User: The target is Septicolysin, from Bacteroidales: MKLAEALSIRKELNRKIEQLQARLLANIKLQEGDEPTEPVEDLMKSLDNSLKTLEELIARINKTNMHTLHNGRTLTEMMAEKEVLTLRVSILRDVFNKANEGHDRYSRSEIKLITTIDVRNLSKQIDKLAEKLRKLDIEIQGLNFLVELED

The starting minibinder is: SEERERENARRRNIASIALQALVEAKKADEDMARDALAWAQEIWRVYFESIPESEIDDPELGRLRRNLKRAIAEMERALQ

Modelled complex:
């Protein structure tokens, strides 16, 4: 199967595990006189099987990411760059918003607040990094559709 | 010119990946096909929407652009 399909199955499996947890919690302690809507033992068995399948799938996905090369970089390295670049863009957007917010508030009894960074240059930097992030994310998603999941 | 060739090579590569991804995702199921379509539409916006075909001087890139536009339209119709 393709890596993208494996990632979709992992997402569905996580959702199933969350649902099994909720069904277990609903049936583990009942009001006296009530009956479980589902046998707890069956729910536990289904949970165990799902968790085992998830563990095996996670290992195969990680192995595939480490062995997939694109332009001299592993898919793991590309995903790490995406994660850090996402964080960098998010932080710089917050700095930009703070610089603009401080423009609108003054204390009449206190010293005026000033902006300590070049806001126009920051805005251009954010745009450039956001473009880089979009292109990187596109390349990663493309590889997910084409790469076979390893055993 | 060197910069232009690097950008042309990048566009050729990503268009080829998008075309293949649409084919592979259609074989899987409707959810995968919708995801691949959304991704291919984003490629179009990022790499091709700002560049009319008349400005492309690379014949292979021109062909890939036309094929990608057609493949996106075909998938859009298939999934409506």
């Amino acid at each position: 199967m393709k890596l993208a399909e494996a990632l979709s199955i992992r997402k569905e499996l996580n959702r199933k595990i969350e649902q099994l947890q909720a069904r277990l919690l609903a049936n583990i302690k009942l009001q006296e006189g009530d009956e479980p809507t589902e046998p707890v033992e069956d729910l536990m068995k289904s949970l165990d099987n799902s968790l085992k399948t998830l563990e095996e799938l996670i290992a195969r996905i990680n192995k595939t990411n480490m062995h997939t090369l694109h332009n001299g970089r592993t898919l793991t390295e590309m995903m790490a760059e995406k994660e850090v670049l996402t964080l960098r863009v998010s932080i710089l957007r917050d700095v930009f918003n703070k610089a603009n917010e401080g423009h609108d508030r003054y204390s009449r009894s206190e010293i005026k607040l000033i902006t300590t960074i070049d806001v126009r240059n920051l805005s251009k930097q954010i745009d450039k990094l956001a473009e880089k992030l979009r292109k990187l994310d596109i390349e990663i998603q493309g590889l997910n559709f084409l790469v076979e999941l390893e055993d | 010119s060197e910069e232009r060739e690097r950008e042309n090579a990048r566009r050729r590569n990503i268009a080829s990946i998008a075309l293949q991804a649409l084919v592979e995702a259609k074989k899987a199921d409707e959810d995968m096909a919708r995801d691949a379509l959304a991704w291919a539409q984003e490629i179009w916006r990022v790499y091709f929407e700002s560049i009319p075909e008349s400005e492309i001087d690379d014949p292979e890139l021109g062909r890939l652009r036309r094929n990608l536009k057609r493949a996106i339209a075909e998938m859009e119709r298939a999934l409506q």

All structures and effects on binding here are a prediction model's presumably reasonable estimates, and none is measured.

The first candidate carries Glu24Lys, in the binder's first helix. How does it fare?

Advisor: The starting design, our baseline, has no reliable placement on the target, so Glu24 has no assignable partner. The mutation is predicted to be damaging. The candidate's placement is also uncertain, and no contact explains the cost of reversing the charge.

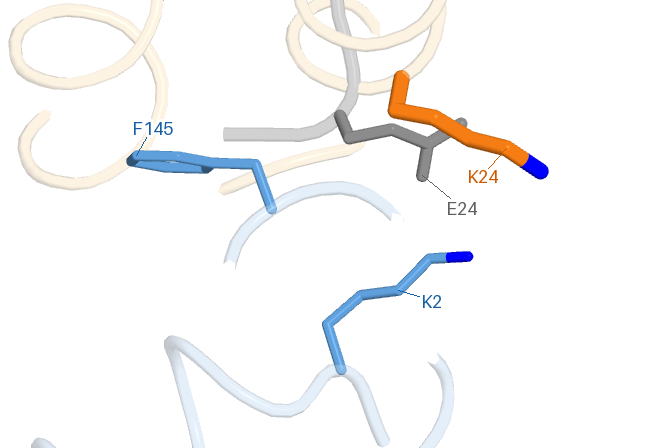
Glu24Lys is shown with target Lys2 and Phe145, with the old side chain in gray, the new one in orange and target residues in blue. Here and below, any dashes link polar atoms that lie close in one sampled model; the description keeps to bonds found in a majority of the models.

User: What about Ile14Phe in the first helix with Ala36Trp in the second?

Advisor: Neither original residue has dependable contacts. Predicted affinity decreases. Adding two aromatic side chains leaves the binding mode unresolved, and either or both could be responsible for the loss.

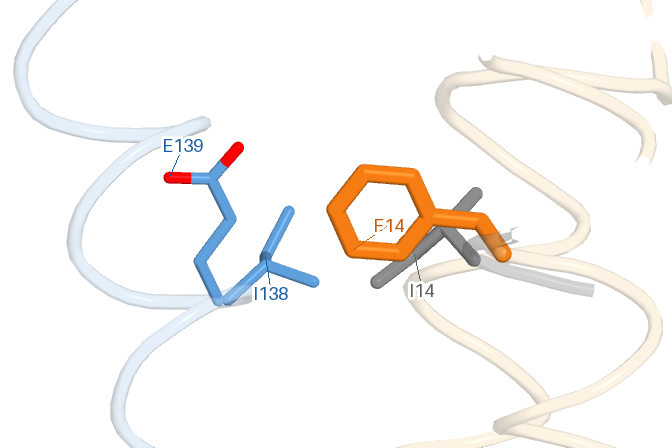
Ile14Phe is shown with target Ile138 and Glu139.

User: What happens with Trp39Asp, in the second helix?

Advisor: What Trp39 touches in this baseline is uncertain. The change is predicted to be damaging. Asp39 has no trustworthy contacts either, though trading a large ring for a small charged group may remove useful nonpolar surface.

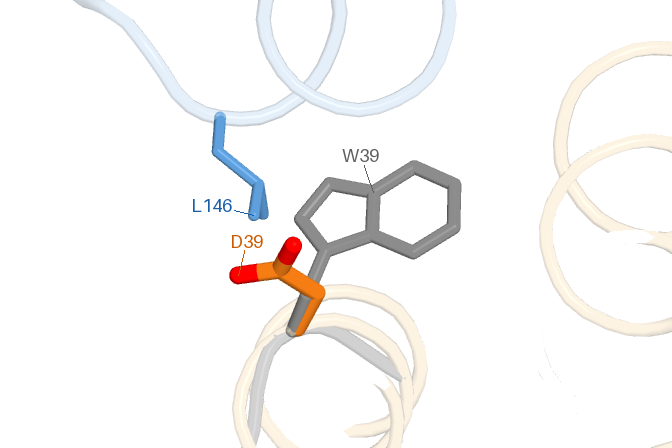
Trp39Asp is shown with target Leu146, with the old binder laid onto the new pose.

User: And Ala21Phe in the first helix, together with Trp39Thr?

Advisor: Ala21, like Trp39, has no established partner here. This pair lowers predicted affinity. The binder still lacks a convincing position, and the effect of adding one ring cannot be separated from that of removing another.

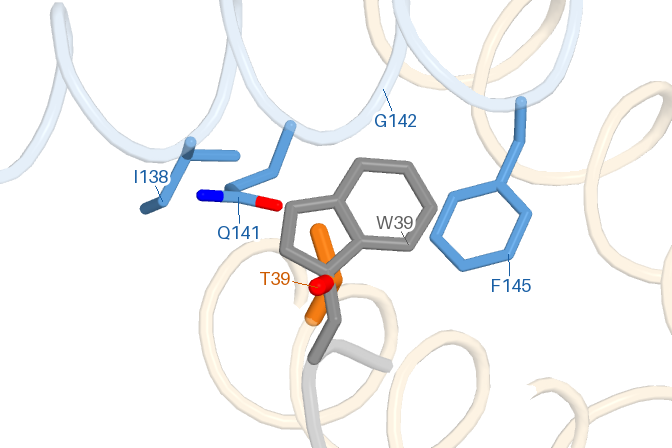
Trp39Thr appears with target Ile138, Gln141, Gly142 and Phe145.

User: How does Glu7Tyr in the first helix do with Met32Trp in the second?

Advisor: No contacts can be trusted for Glu7 or Met32. The combination is predicted to be damaging, and the starting design remains the baseline. With both complexes uncertain, there is no structural explanation to offer.

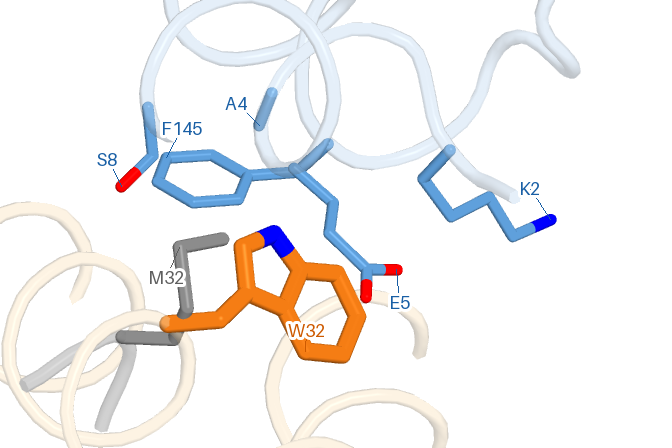
Met32Trp is drawn with target Lys2, Ala4, Glu5, Ser8 and Phe145.

User: What does Val46Leu do in the second helix?

Advisor: Val46 has no clear partners in the baseline. Leucine is predicted to be tolerated, with affinity about the same, and is not carried forward. It keeps the position nonpolar, and the binder's placement stays unsettled.

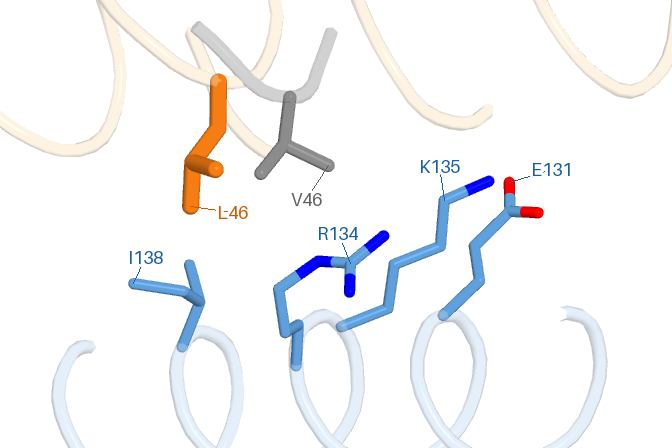
Val46Leu is shown with target Glu131, Arg134, Lys135 and Ile138.

User: What about Ala21Val?

Advisor: Ala21 offers only a methyl group, with no reliable contact. Predicted affinity increases greatly, and this candidate becomes the baseline. The binder now has a well-defined placement, with its Val21 against target Gly142, Phe145 and Leu146. Glycine has no side chain, so it probably leaves a shallow hollow beside those two hydrophobic residues, which valine fills better than alanine.

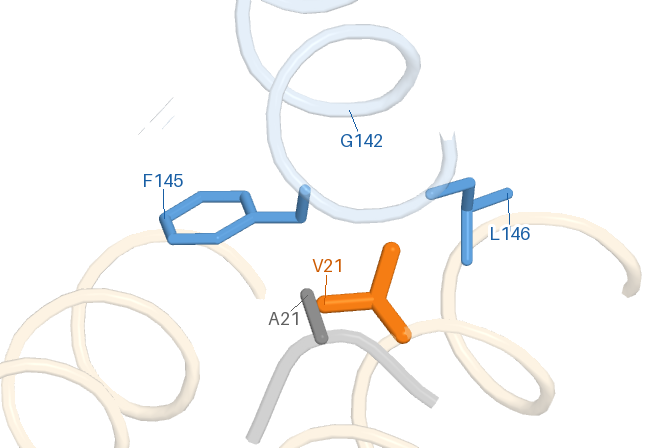
Ala21Val appears with target Gly142, Phe145 and Leu146.

User: With Val21 in place, how do Glu24Tyr and Met32Val fare together?

Advisor: Binder Glu24 forms a salt bridge with target Lys2, while binder Met32 rests on target Ala4, Glu5 and Phe145. The pair is predicted to be damaging and is dropped. Tyr24 touches target Lys2 and Phe145 and hydrogen-bonds to Glu5, while Val32 keeps Glu5 and Phe145 but misses Ala4. The new contacts may not repay the lost salt bridge or the shorter reach, although neither mutation is isolated.

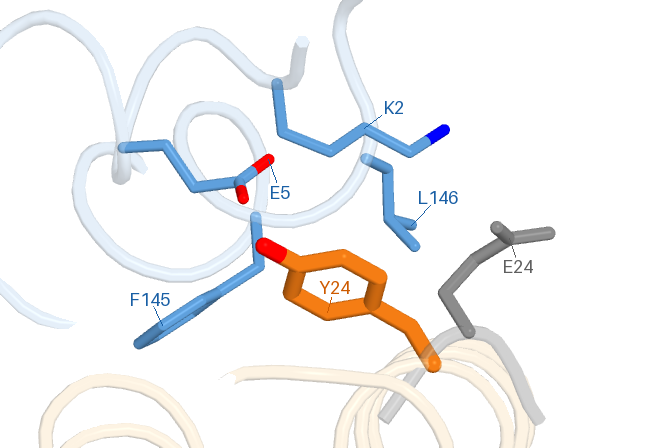
Glu24Tyr is drawn with target Lys2, Glu5, Phe145 and Leu146.

User: What is the effect of Val21Asn?

Advisor: Val21 sits against target Gly142, Phe145 and Leu146. Predicted affinity decreases sharply, so valine stays. With asparagine, the binder no longer has a credible placement. The two side chains are fairly close in size, which suggests that polarity is the problem: an amide is costly to bury on a nonpolar patch without hydrogen-bond partners.

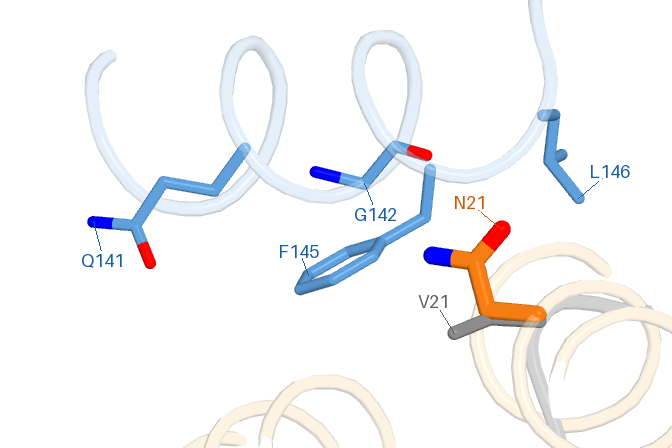
Val21Asn is shown with target Gln141, Gly142, Phe145 and Leu146, with the candidate laid onto the baseline's pose.

User: And Gln20Leu, one position earlier?

Advisor: Gln20 leans on target Leu146. The mutation is predicted to be damaging and is not kept. Leu20 touches the same residue, so the contacts do not explain the decrease. Pairing two hydrophobic side chains does not guarantee a gain.

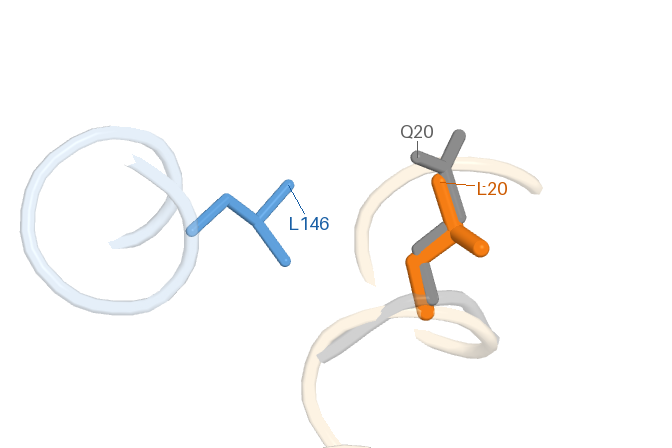
Gln20Leu appears with target Leu146.

User: How does Trp39Phe compare with the baseline?

Advisor: Trp39 lies across target Ile138, Gln141, Gly142 and Phe145, and hydrogen-bonds to the backbone of Ile138. There is a large decrease in predicted affinity, so tryptophan is retained. Phe39 still touches Ile138, Gln141 and Gly142 but loses Phe145 and the hydrogen bond, while binder Ile14 gains contact with target Glu139. The site probably needs both the breadth of tryptophan's double ring and its NH donor, neither of which phenylalanine supplies.

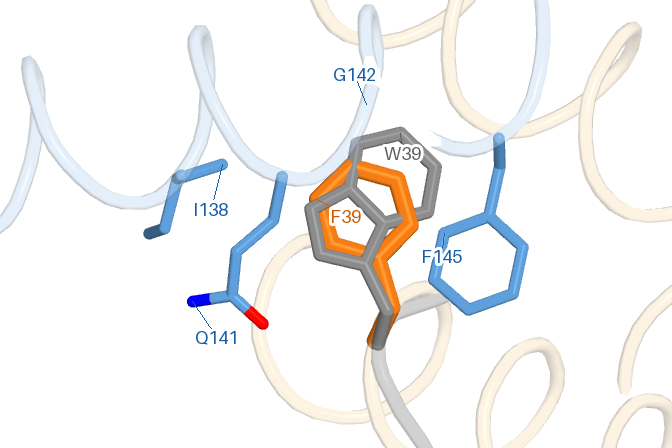
Trp39Phe is drawn with target Ile138, Gln141, Gly142 and Phe145.

User: What about Asp35Val with Ile43Trp, both in the second helix?

Advisor: Asp35 touches target Phe145, and Ile43 touches target Ile138. Together the mutations are predicted to be severely damaging, and neither is kept. The complex becomes too uncertain to assign new contacts. Tryptophan may crowd the area around Ile138, or losing the aspartate may matter, but this candidate cannot distinguish the two.

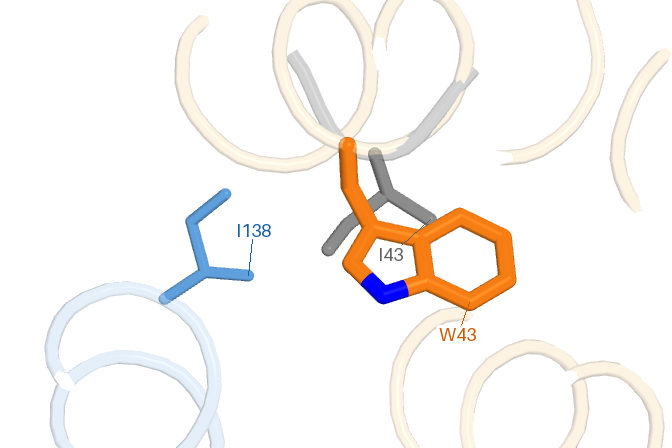
Ile43Trp is shown with target Ile138, with the candidate laid onto the baseline's pose.

User: What does Ala36Met do?

Advisor: Ala36 contacts target Phe145. Methionine is predicted to be strongly advantageous, and it joins Val21 in the baseline. Met36 meets the same Phe145, and elsewhere binder Asn13 gains a hydrogen bond to His70, in a target loop. The long, flexible, sulfur-containing side chain probably covers the aromatic ring more fully than a methyl group can.

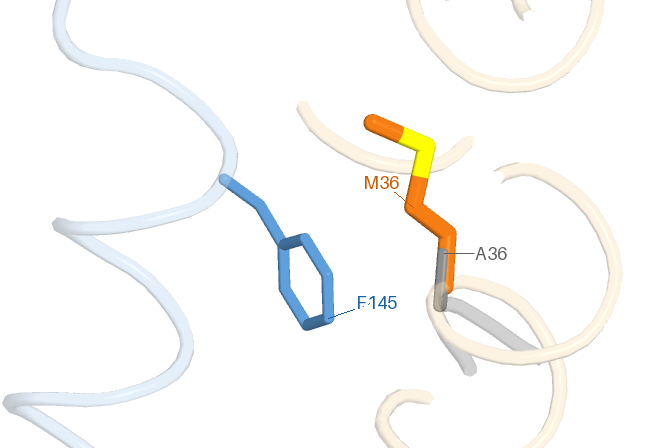
Ala36Met appears with target Phe145.

User: From that baseline, how does Gln20Gly fare?

Advisor: Gln20 still rests against target Leu146. Predicted affinity is essentially unchanged, and the baseline keeps glutamine. Gly20 only grazes Leu146, while binder Val21 picks up contact with target Gly142 again. The glutamine side chain may contribute little, or the neighboring adjustment may offset its removal.

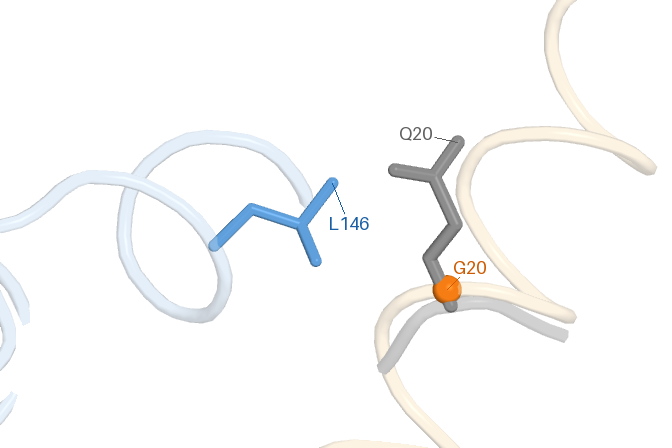
Gln20Gly is drawn with target Leu146.

User: What happens with Arg10Glu in the first helix and Ile43Val in the second?

Advisor: Arg10 has no consistent partner on the target, and Ile43 lies against target Ile138. Predicted affinity increases, so both mutations enter the baseline. Glu10 forms a salt bridge with target Lys135, while Val43 hardly reaches Ile138. Elsewhere, binder Asn13 gains a hydrogen bond to target Asn71, and binder Ile14 and Val21 settle against target Ile138 and Gly142, respectively. Replacing a positive charge with a negative one near a lysine plausibly helps, and the smaller valine might let the helices sit closer. Neither mutation can be credited alone.

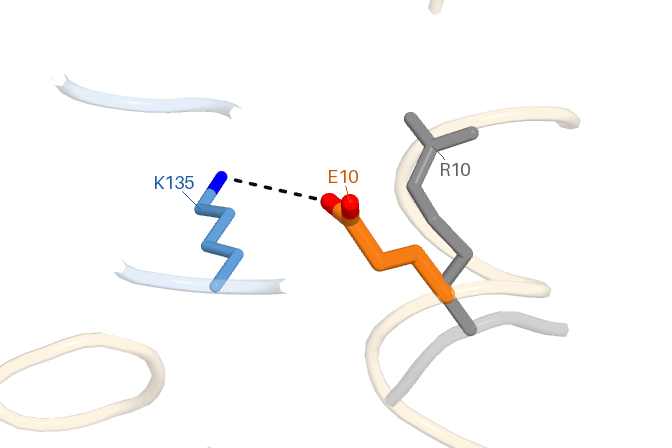
Arg10Glu is shown with target Lys135.

User: And Val21Trp combined with Met36Ile?

Advisor: Val21 contacts target Gly142, Phe145 and Leu146, and Met36 shares Phe145. The pair is predicted to be highly damaging, and the baseline stands. Trp21 keeps Phe145 and Leu146 but loses Gly142, while Ile36 still touches Phe145. Binder Met32 gains contact with target Ala4, but binder Asn13 loses its hydrogen bonds to target His70, Asn71 and Glu139. A bulky ring at position 21 may lever the first helix out of place, though the branched isoleucine could also contribute.

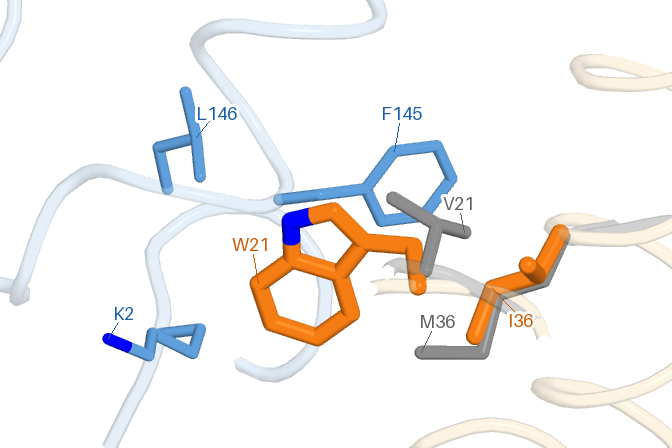
Val21Trp and Met36Ile appear with target Lys2, Phe145 and Leu146, with the old binder laid onto the new pose.

User: Which candidate ranks highest overall?

Advisor: The one carrying Arg10Glu, Ala21Val, Ala36Met and Ile43Val. Its predicted affinity is far above that of the starting design, and its interface is modelled with confidence.

Its sequence is: SEERERENAERRNIASIALQVLVEAKKADEDMARDMLAWAQEVWRVYFESIPESEIDDPELGRLRRNLKRAIAEMERALQ

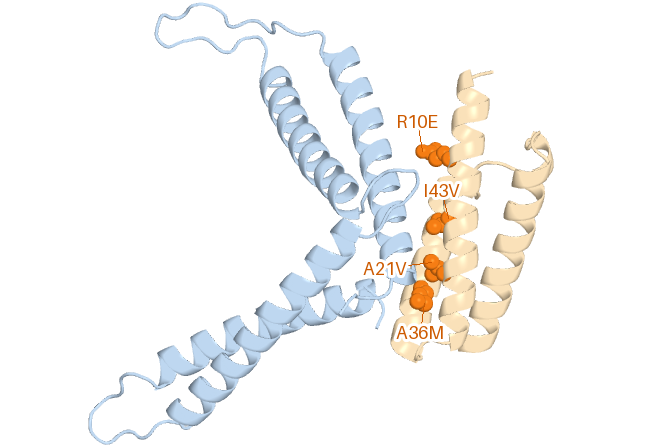
The whole complex is shown with the target in pale blue, the binder in pale orange and the side chains that differ from the start as orange spheres.

User: What does this target want from a binder?

Advisor: The predictions favor two helices covering the largely nonpolar strip of target Ile138, Gly142, Phe145 and Leu146. The clearest preferences in the binder are a compact hydrophobic valine at 21, facing Gly142; methionine rather than alanine at 36, against Phe145; and tryptophan at 39, spanning the strip and hydrogen-bonding to the target backbone. Binder Ile14, Ile17, Met32, Asp35, Val46 and Tyr47 extend the modelled packing.

Around that core, the favored design has complementary polar groups. Binder Glu10, Glu24 and Glu42 pair with target Lys135, Lys2 and Arg134, respectively, and binder Asn13 hydrogen-bonds to target His70, Asn71 and Glu139. Their individual worth is less certain, and Glu10 is supported only alongside Val43.

The predictions argue against a polar side chain at binder position 21, a smaller one at 39, lysine at 24, and leucine at 20, where glycine is tolerated. Large aromatic residues at 21, 36 or 43 also look unfavorable, though each appears only together with another mutation.